Shaping a nanobody against a DsrE family protein

The target, a DsrE family protein from Rhodospirillales: MMRVMGITLADRSFERAHHAFVLAAGALALGREVVLFGGGLSVAALCRDWSSLDDVGLDQMFQSRGVAGFETLRSAIFELGGEVLACEAGMKASGLTQADLCPSVRICGVTTFLERTIDAQILSL

The starting nanobody: QLQLVESGGGLVQAGGSMRLSCAASRNIVFYPIGWHRQAPGKQRELVAKILAKRTSYADSVKGRFTISRDNTKNTVYLQMNSLKVEDTAVYYCAAEYLFTGDEYWGQGTQVTVSS

This is the structural model for those sequences.
């Protein structure tokens, strides 16, 4: 069984979230299990409406130059069965509820992420 | 450039089975790959899709068709069982590069199911 990849985000950066999605989708395509954890204000990247991220205009620029967009990569992660978690504390800090999140995203505490990623490869962005 | 070549089509009696192959010119690990079909006078429809170990199927073929891949041969297969006359179509292999969305299509292979 291949090692689980745990990926964490912490801020509102569109570009960091986009890159985390690239890494998650790639690892899933290689057959690895992925746990993606949006901590802090990065829960905004896991919302149906992600327009509150910083520098979201980069998305259209990326697509115009042949780079897969934010929605495309995120949909691939869900379709590939990536486990996507939103930090409960980050949700409270942002004033968000489950209704704001993409349907597949589960709200949890950081302890759930740590338990799921024992012996995992960890990437923090 | 990724090139895709379909093979395995032909004439089969209703209730029969057939396996289609889609040979890729390079490694396909980062490509969602699907089989699409187009019956005469109809729009092209996605039949089955595979990426990594995840598969999905159109309702009309679920339980009868199985998509699989062999990464060592850069080949994707569509096993079609319990064939019906309405499965008659040109079947196309298509791939999309995960990180750019660029699409690649084969030329198609005809499947004809006779009663």
């Amino acid at each position: 069984m291949m090692r689980v990849m745990g990926i964490t985000l912490a801020d509102r950066s569109f570009e960091r979230a986009h890159h985390a999605f690239v890494l998650a989708a790639g690892a899933l395509a290689l057959g690895r299990e992925v746990v993606l954890f949006g901590g802090g204000l990065s829960v905004a990247a896991l919302c149906r409406d992600w327009s509150s991220l910083d520098d979201v205009g980069l998305d259209q620029m990326f697509q115009s130059r042949g780079v897969a967009g934010f929605e495309t990569l995120r949909s691939a992660i869900f379709e590939l069965g990536g486990e996507v978690l939103a930090c409960e504390a980050g949700m409270k800090a942002s004033g968000l509820t489950q209704a704001d999140l993409c349907p597949s995203v589960r709200i949890c505490g950081v302890t759930t992420f740590l338990e799921r990623t024992i012996d995992a490869q960890i990437l923090s962005l | 450039q990724l090139q895709l070549v379909e093979s395995g089509g032909g004439l089969v009696q209703a209730g029969g089975s057939m396996r289609l192959s889609c040979a890729a010119s390079r490694n396909i690990v980062f490509y969602p790959i699907g089989w699409h079909r187009q019956a005469p006078g109809k729009q092209r429809e996605l039949v089955a899709k595979i990426l990594a170990k995840r598969t999905s199927y159109a309702d009309s073929v679920k339980g009868r068709f199985t998509i699989s891949r062999d990464n060592t041969k850069n080949t994707v297969y569509l096993q079609m069982n319990s064939l019906k006359v309405e499965d008659t179509a040109v079947y196309y292999c298509a791939a999309e590069y995960l990180f750019t969305g660029d699409e690649y299509w084969g030329q198609g292979t005809q499947v004809t199911v006779s009663s």

The site is a largely nonpolar surface of helices and loops. In the binder's CDR1 loop, Val29 and Phe30 cover the area around target Leu30. In CDR2, Lys49 forms a salt bridge with target Glu79, and Leu51 and Arg54 lean on target Leu80. In CDR3, Leu98, Phe99 and Thr100 meet target Ala25, Val22 and Gly66, respectively. Numbering is sequential along each chain, not by an antibody scheme. All structures and outcomes here come from computation, with none measured experimentally.

What happens to the binder with valine in place of Ile28, isoleucine in place of Leu51 and glycine in place of Ala52? The modelled interface improves, and this design becomes the incumbent, the best so far and the basis for further mutation. Ile51 reaches target Glu79 as well as Leu80, while Gly52 only grazes target Ala29, where alanine rested. Position 28 has no steady contact either way. Isoleucine's branching may suit this helix, but no mutation can be credited alone.

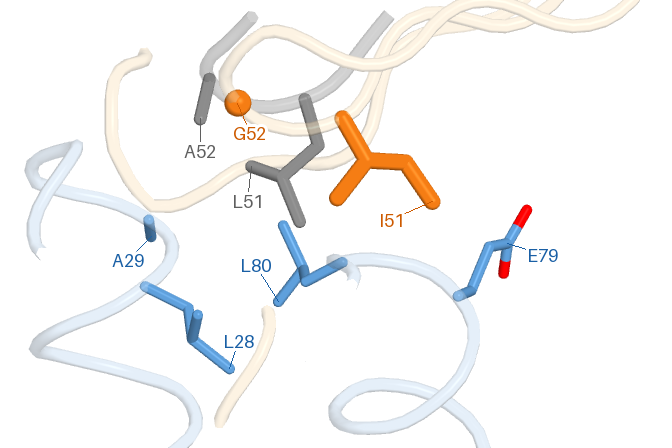
Isoleucine in place of Leu51 and glycine in place of Ala52, with old side chains gray, new ones orange, and target residues, including Ala29, Glu79 and Leu80, blue. Each close-up shows one of several predicted models, with close polar atoms joined by dashes; the discussion ignores those that don't recur across predictions.

How does threonine in place of Gly101 fare? It scores above the incumbent and is kept. Where glycine had no steady contact, Thr101 lies against target Gly66 and forms a backbone-to-backbone hydrogen bond with it, while binder Thr100 lets go of that residue. Threonine is less flexible than glycine and may hold the backbone in position for this bond.

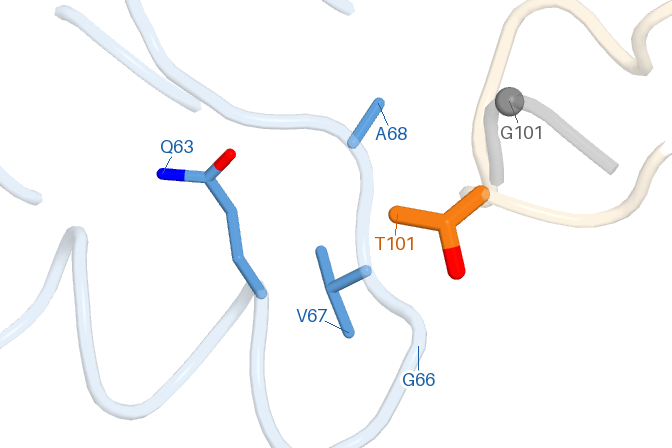
Threonine in place of Gly101, beside target Gln63, Gly66, Val67 and Ala68.

What does lysine in place of Arg54 do? It scores about level, so the incumbent stays. Both long, positive side chains rest on target Leu80, which suggests that either can serve, although binder Ile51 loses touch with target Glu79.

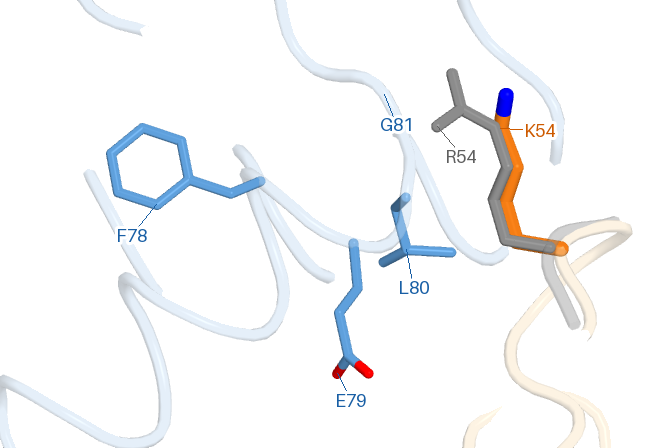
Lysine in place of Arg54, near target Glu79, Leu80 and Gly81.

What comes of tyrosine in place of Phe30, methionine in place of Ile51 and asparagine in place of Thr101? This step is predicted to impair binding and is dropped. Each position keeps its partners, and Asn101 adds a hydrogen bond to the backbone of target Gln63. The contacts do not explain the decline.

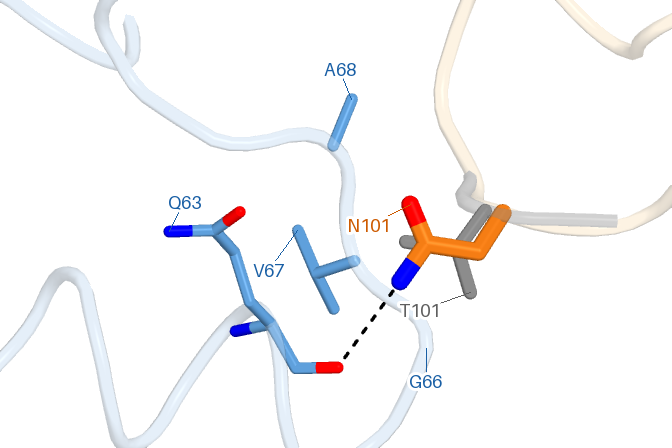
Asparagine in place of Thr101, with target Gln63 and Gly66.

How does the binder respond to valine in place of Ile33 and lysine in place of Glu96? The result is expected to be a stronger binder and becomes the incumbent. Neither position steadily touches the target, before or after. The smaller side chain or the reversed charge may act indirectly, perhaps through loop shape.

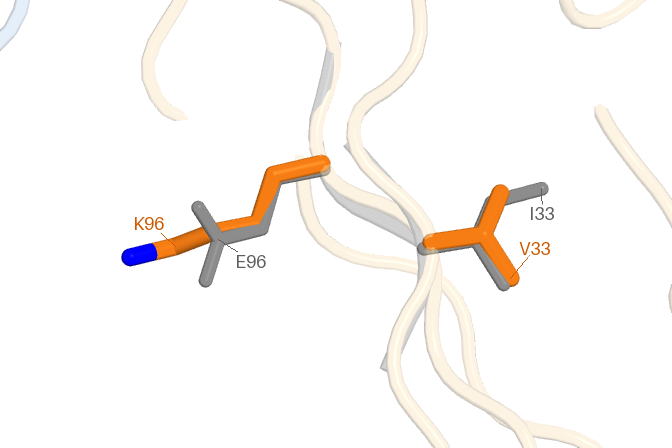
Valine in place of Ile33 and lysine in place of Glu96, with no target residue close enough to draw.

What about leucine in place of Tyr31 with alanine in place of Tyr97? The pair scores far below the incumbent. Neither position has a steady target contact in either design, yet binder Phe30 loses target Gly26 and binder Ile51 loses target Ala76, while CDR3 gains some packing. The tyrosine rings may support the loops that do the touching.

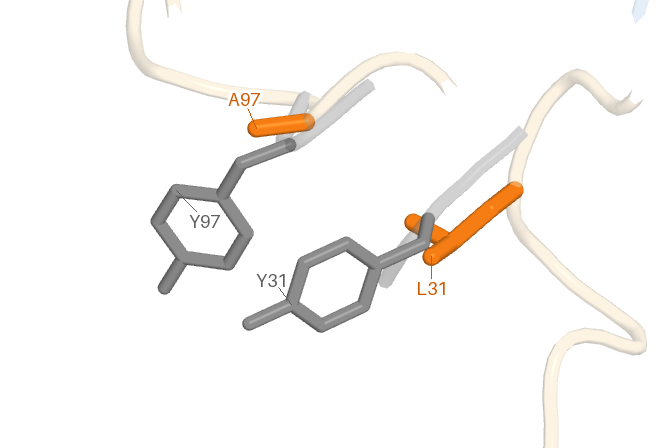
Leucine in place of Tyr31 and alanine in place of Tyr97, with no target residue in drawing range.

What follows from phenylalanine in place of Leu98 and leucine in place of Thr101? The modelled interface deteriorates sharply. Leu98 only brushes the target, whereas Phe98 presses on its Ala29, Ala76 and Leu80, and binder Ile51 loses target Ala76. Leu101 keeps the backbone bond to target Gly66 and also reaches Gln63. The ring may crowd CDR2, but either mutation could be responsible.

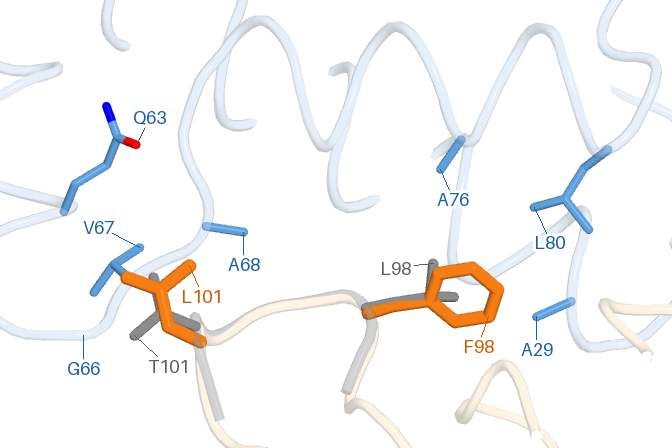
Phenylalanine in place of Leu98 and leucine in place of Thr101, among target Ala29, Gln63, Gly66, Ala76 and Leu80.

What does alanine in place of Tyr97 do alone? It is predicted to impair binding, though less than when paired with Leu31. Position 97 still has no steady contact, but binder Leu98 and Phe99 gain target Ala25 and Leu73, respectively, as binder Ile51 loses target Ala76. Tyr97 plausibly helps set how CDR3 sits.

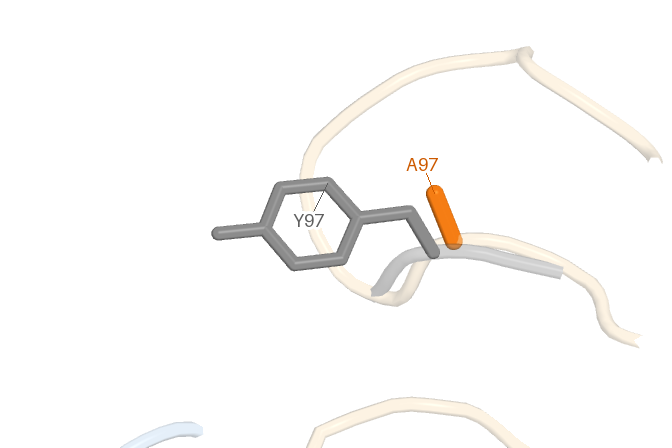
Alanine in place of Tyr97, with no target residue near enough to show.

How do tryptophan in place of Val29, leucine in place of Ile51 and serine in place of Arg54 fare together? They score below the incumbent. Position 29 moves from target Ala29 to Leu30. Leu51 keeps target Leu80 but gives up Ala76 and Glu79, and Ser54 trades contact with target Leu80 for a hydrogen bond to the Glu79 backbone. Thinner packing on this helix may be the cost, though the step isolates no mutation.

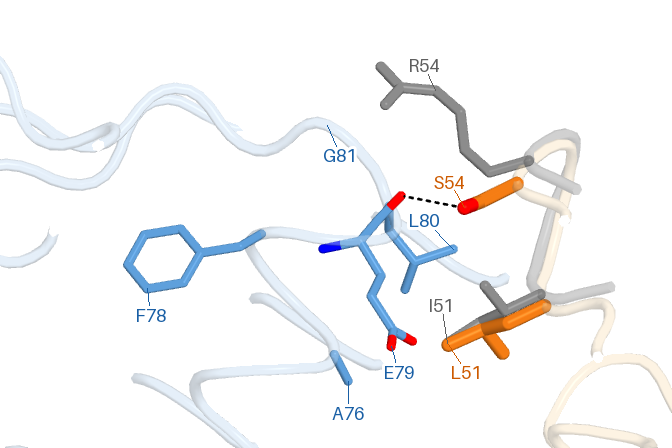
Leucine in place of Ile51 and serine in place of Arg54, by target Ala76, Glu79 and Leu80.

What is the effect of asparagine in place of Phe30? This variant is expected to be a much weaker binder. The ring covers target Gly26, Ala29 and Leu30, while asparagine merely skims Ala29. A new hydrogen bond from binder Arg54 to the backbone of target Leu80 does not compensate. Glycine and alanine leave a shallow nonpolar patch on a helix, which probably suits a broad ring better than a short polar amide.

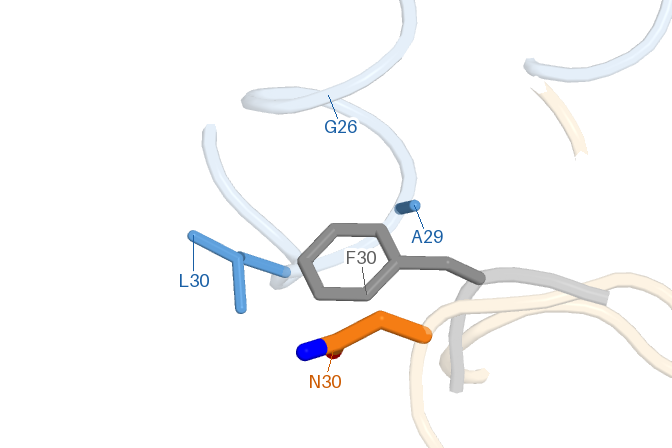
Asparagine in place of Phe30, facing target Gly26, Ala29 and Leu30.

And serine in place of Val28? The modelled interface deteriorates. Neither residue steadily touches the target, so the contacts offer no explanation, though a nonpolar side chain may help organize CDR1.

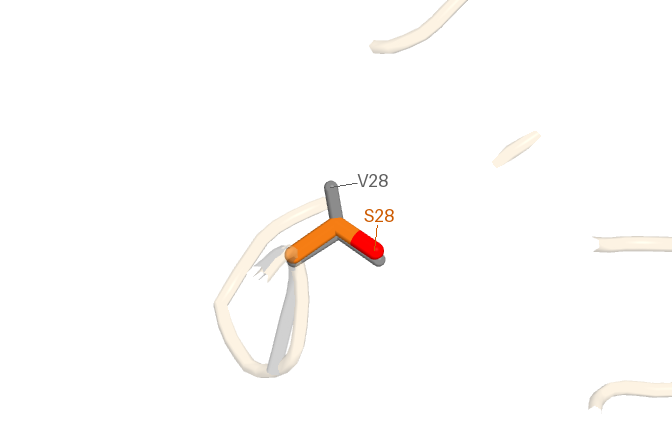
Serine in place of Val28, with no target residue close enough to draw.

What results from leucine in place of Tyr31, aspartate in place of Lys53 and alanine in place of Tyr97? The design scores far below the incumbent. None of these positions has a steady target contact before or after, but binder Phe30 and Ile51 again lose target Gly26 and Ala76, respectively. The tyrosine mutations do similar damage without Asp53, so its share is unclear.

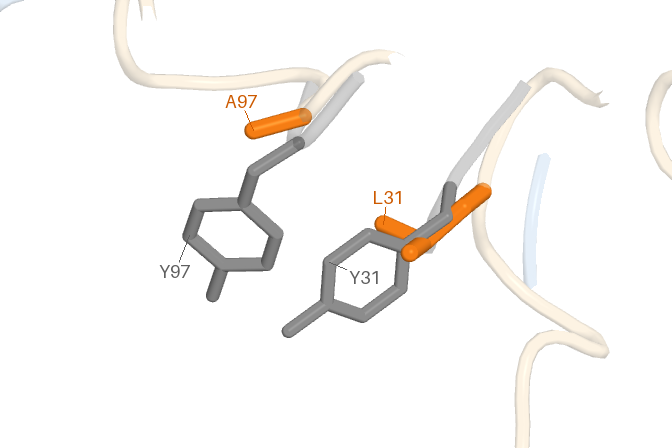
Leucine in place of Tyr31 and alanine in place of Tyr97, with no target residue near enough to show.

How does threonine in place of Val29 compare? The modelled interface is about as good, and the incumbent stands. Valine rests on target Ala29, while threonine, similar in shape but polar, lightly touches target Ala29 and Leu30. Close packing here seems to matter little.

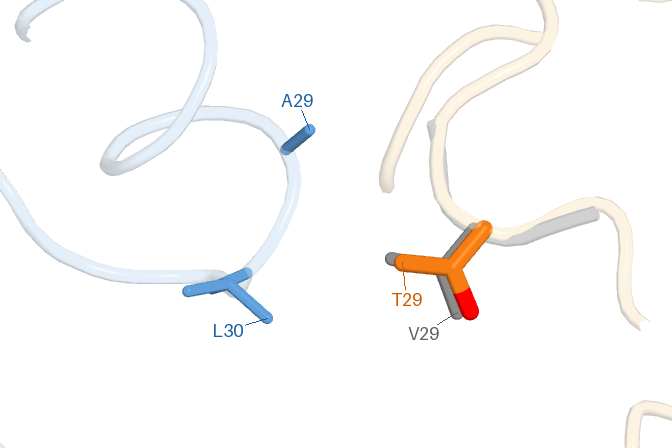
Threonine in place of Val29, next to target Ala29 and Leu30.

What happens with alanine in place of Phe30? The mutation is predicted to impair binding. Alanine holds none of the ring's contacts with target Gly26, Ala29 and Leu30, although binder Phe99 gains target Ala25 and Leu73. The penalty is milder than with asparagine, perhaps because alanine brings no polar group to this nonpolar patch.

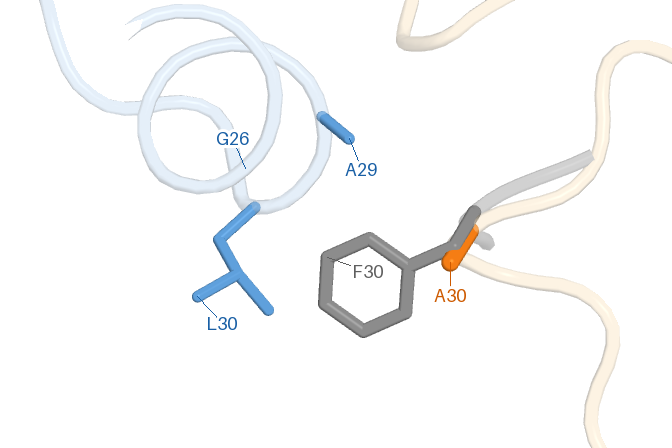
Alanine in place of Phe30, opposite target Gly26, Ala29 and Leu30.

Where do leucine in place of Tyr31, aspartate in place of Lys53 and aspartate in place of Glu103 lead? The design is expected to be a far weaker binder. Old and new residues alike lack steady target contacts, yet binder Phe30 loses target Gly26 and binder Ile51 loses target Ala76. Every step containing Leu31 shows these losses and a large decline, which points to a supporting role for Tyr31, though it is never mutated alone.

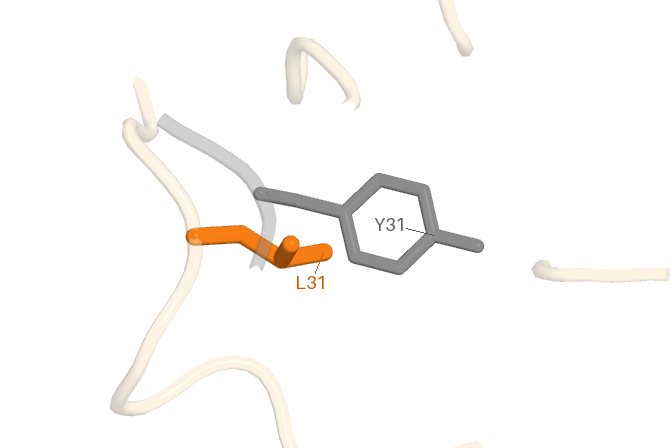
Leucine in place of Tyr31, with no target residue in drawing range.

What about isoleucine in place of Val29? It scores on a par with the incumbent, which is retained. Like threonine, it exchanges valine's packing on target Ala29 for glancing contact with Ala29 and Leu30, again suggesting a tolerant position.

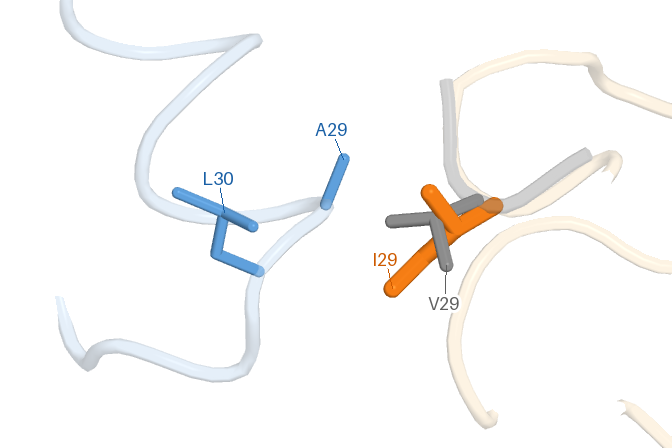
Isoleucine in place of Val29, beside target Ala29 and Leu30.

What do isoleucine in place of Leu98, leucine in place of Phe99 and lysine in place of Thr101 produce? The design scores far below the incumbent. It cannot be placed reliably on the target, so its contacts are unknown. In the incumbent, Phe99 lies against target Val22 and Gly26, and the backbones of binder Phe99 and Thr101 bond to target Ala68 and Gly66. Losing the ring might unseat this arrangement, but the mutations cannot be separated.

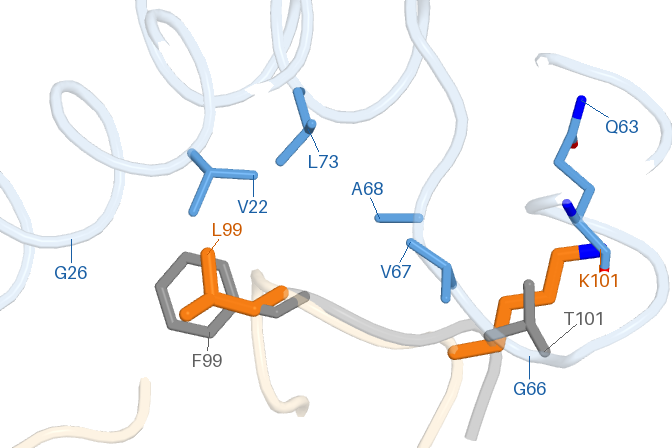
Leucine in place of Phe99 and lysine in place of Thr101, with target Val22, Gly26, Gly66 and Ala68.

The best design overall carries Val28, Val33, Ile51, Gly52, Lys96 and Thr101. It scores far above the start, and its interface is predicted with moderate confidence.

Its sequence: QLQLVESGGGLVQAGGSMRLSCAASRNVVFYPVGWHRQAPGKQRELVAKIIGKRTSYADSVKGRFTISRDNTKNTVYLQMNSLKVEDTAVYYCAAKYLFTTDEYWGQGTQVTVSS

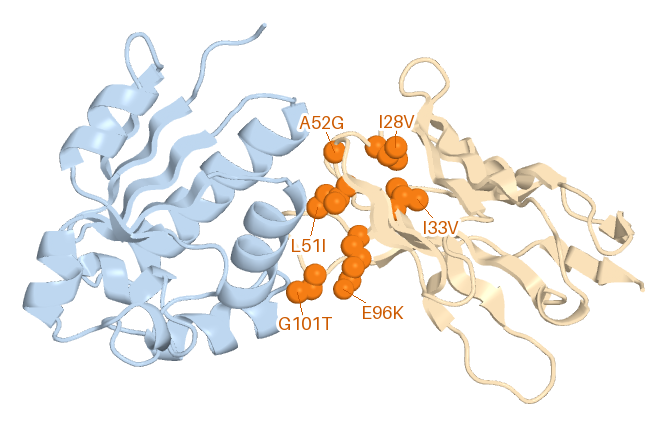
The final complex, with the target pale blue, the binder pale orange and side chains that differ from the start as orange spheres.

Against this target, the predictions favor nonpolar cover for the helices and backbone pairing with the adjoining loop. The clearest preference is for an aromatic ring at binder position 30, over target Gly26, Ala29 and Leu30. The favored design also sets Phe99 against target Val22 and Gly26, and branched, nonpolar Ile51 against target Ala76, Glu79 and Leu80. Binder Lys49, never varied, pairs with target Glu79, and either arginine or lysine at 54 serves beside target Leu80. Threonine is preferred to glycine at 101, where the backbone bonds to target Gly66, while position 29 accepts valine, threonine or isoleucine.

Behind the contacts, the predictions favor keeping binder Val28, Tyr97 and probably Tyr31, along with the Val33 and Lys96 pair. They argue against small residues at 30, especially a polar one, and against the combined replacements tried at 98, 99 and 101, even where those add contacts.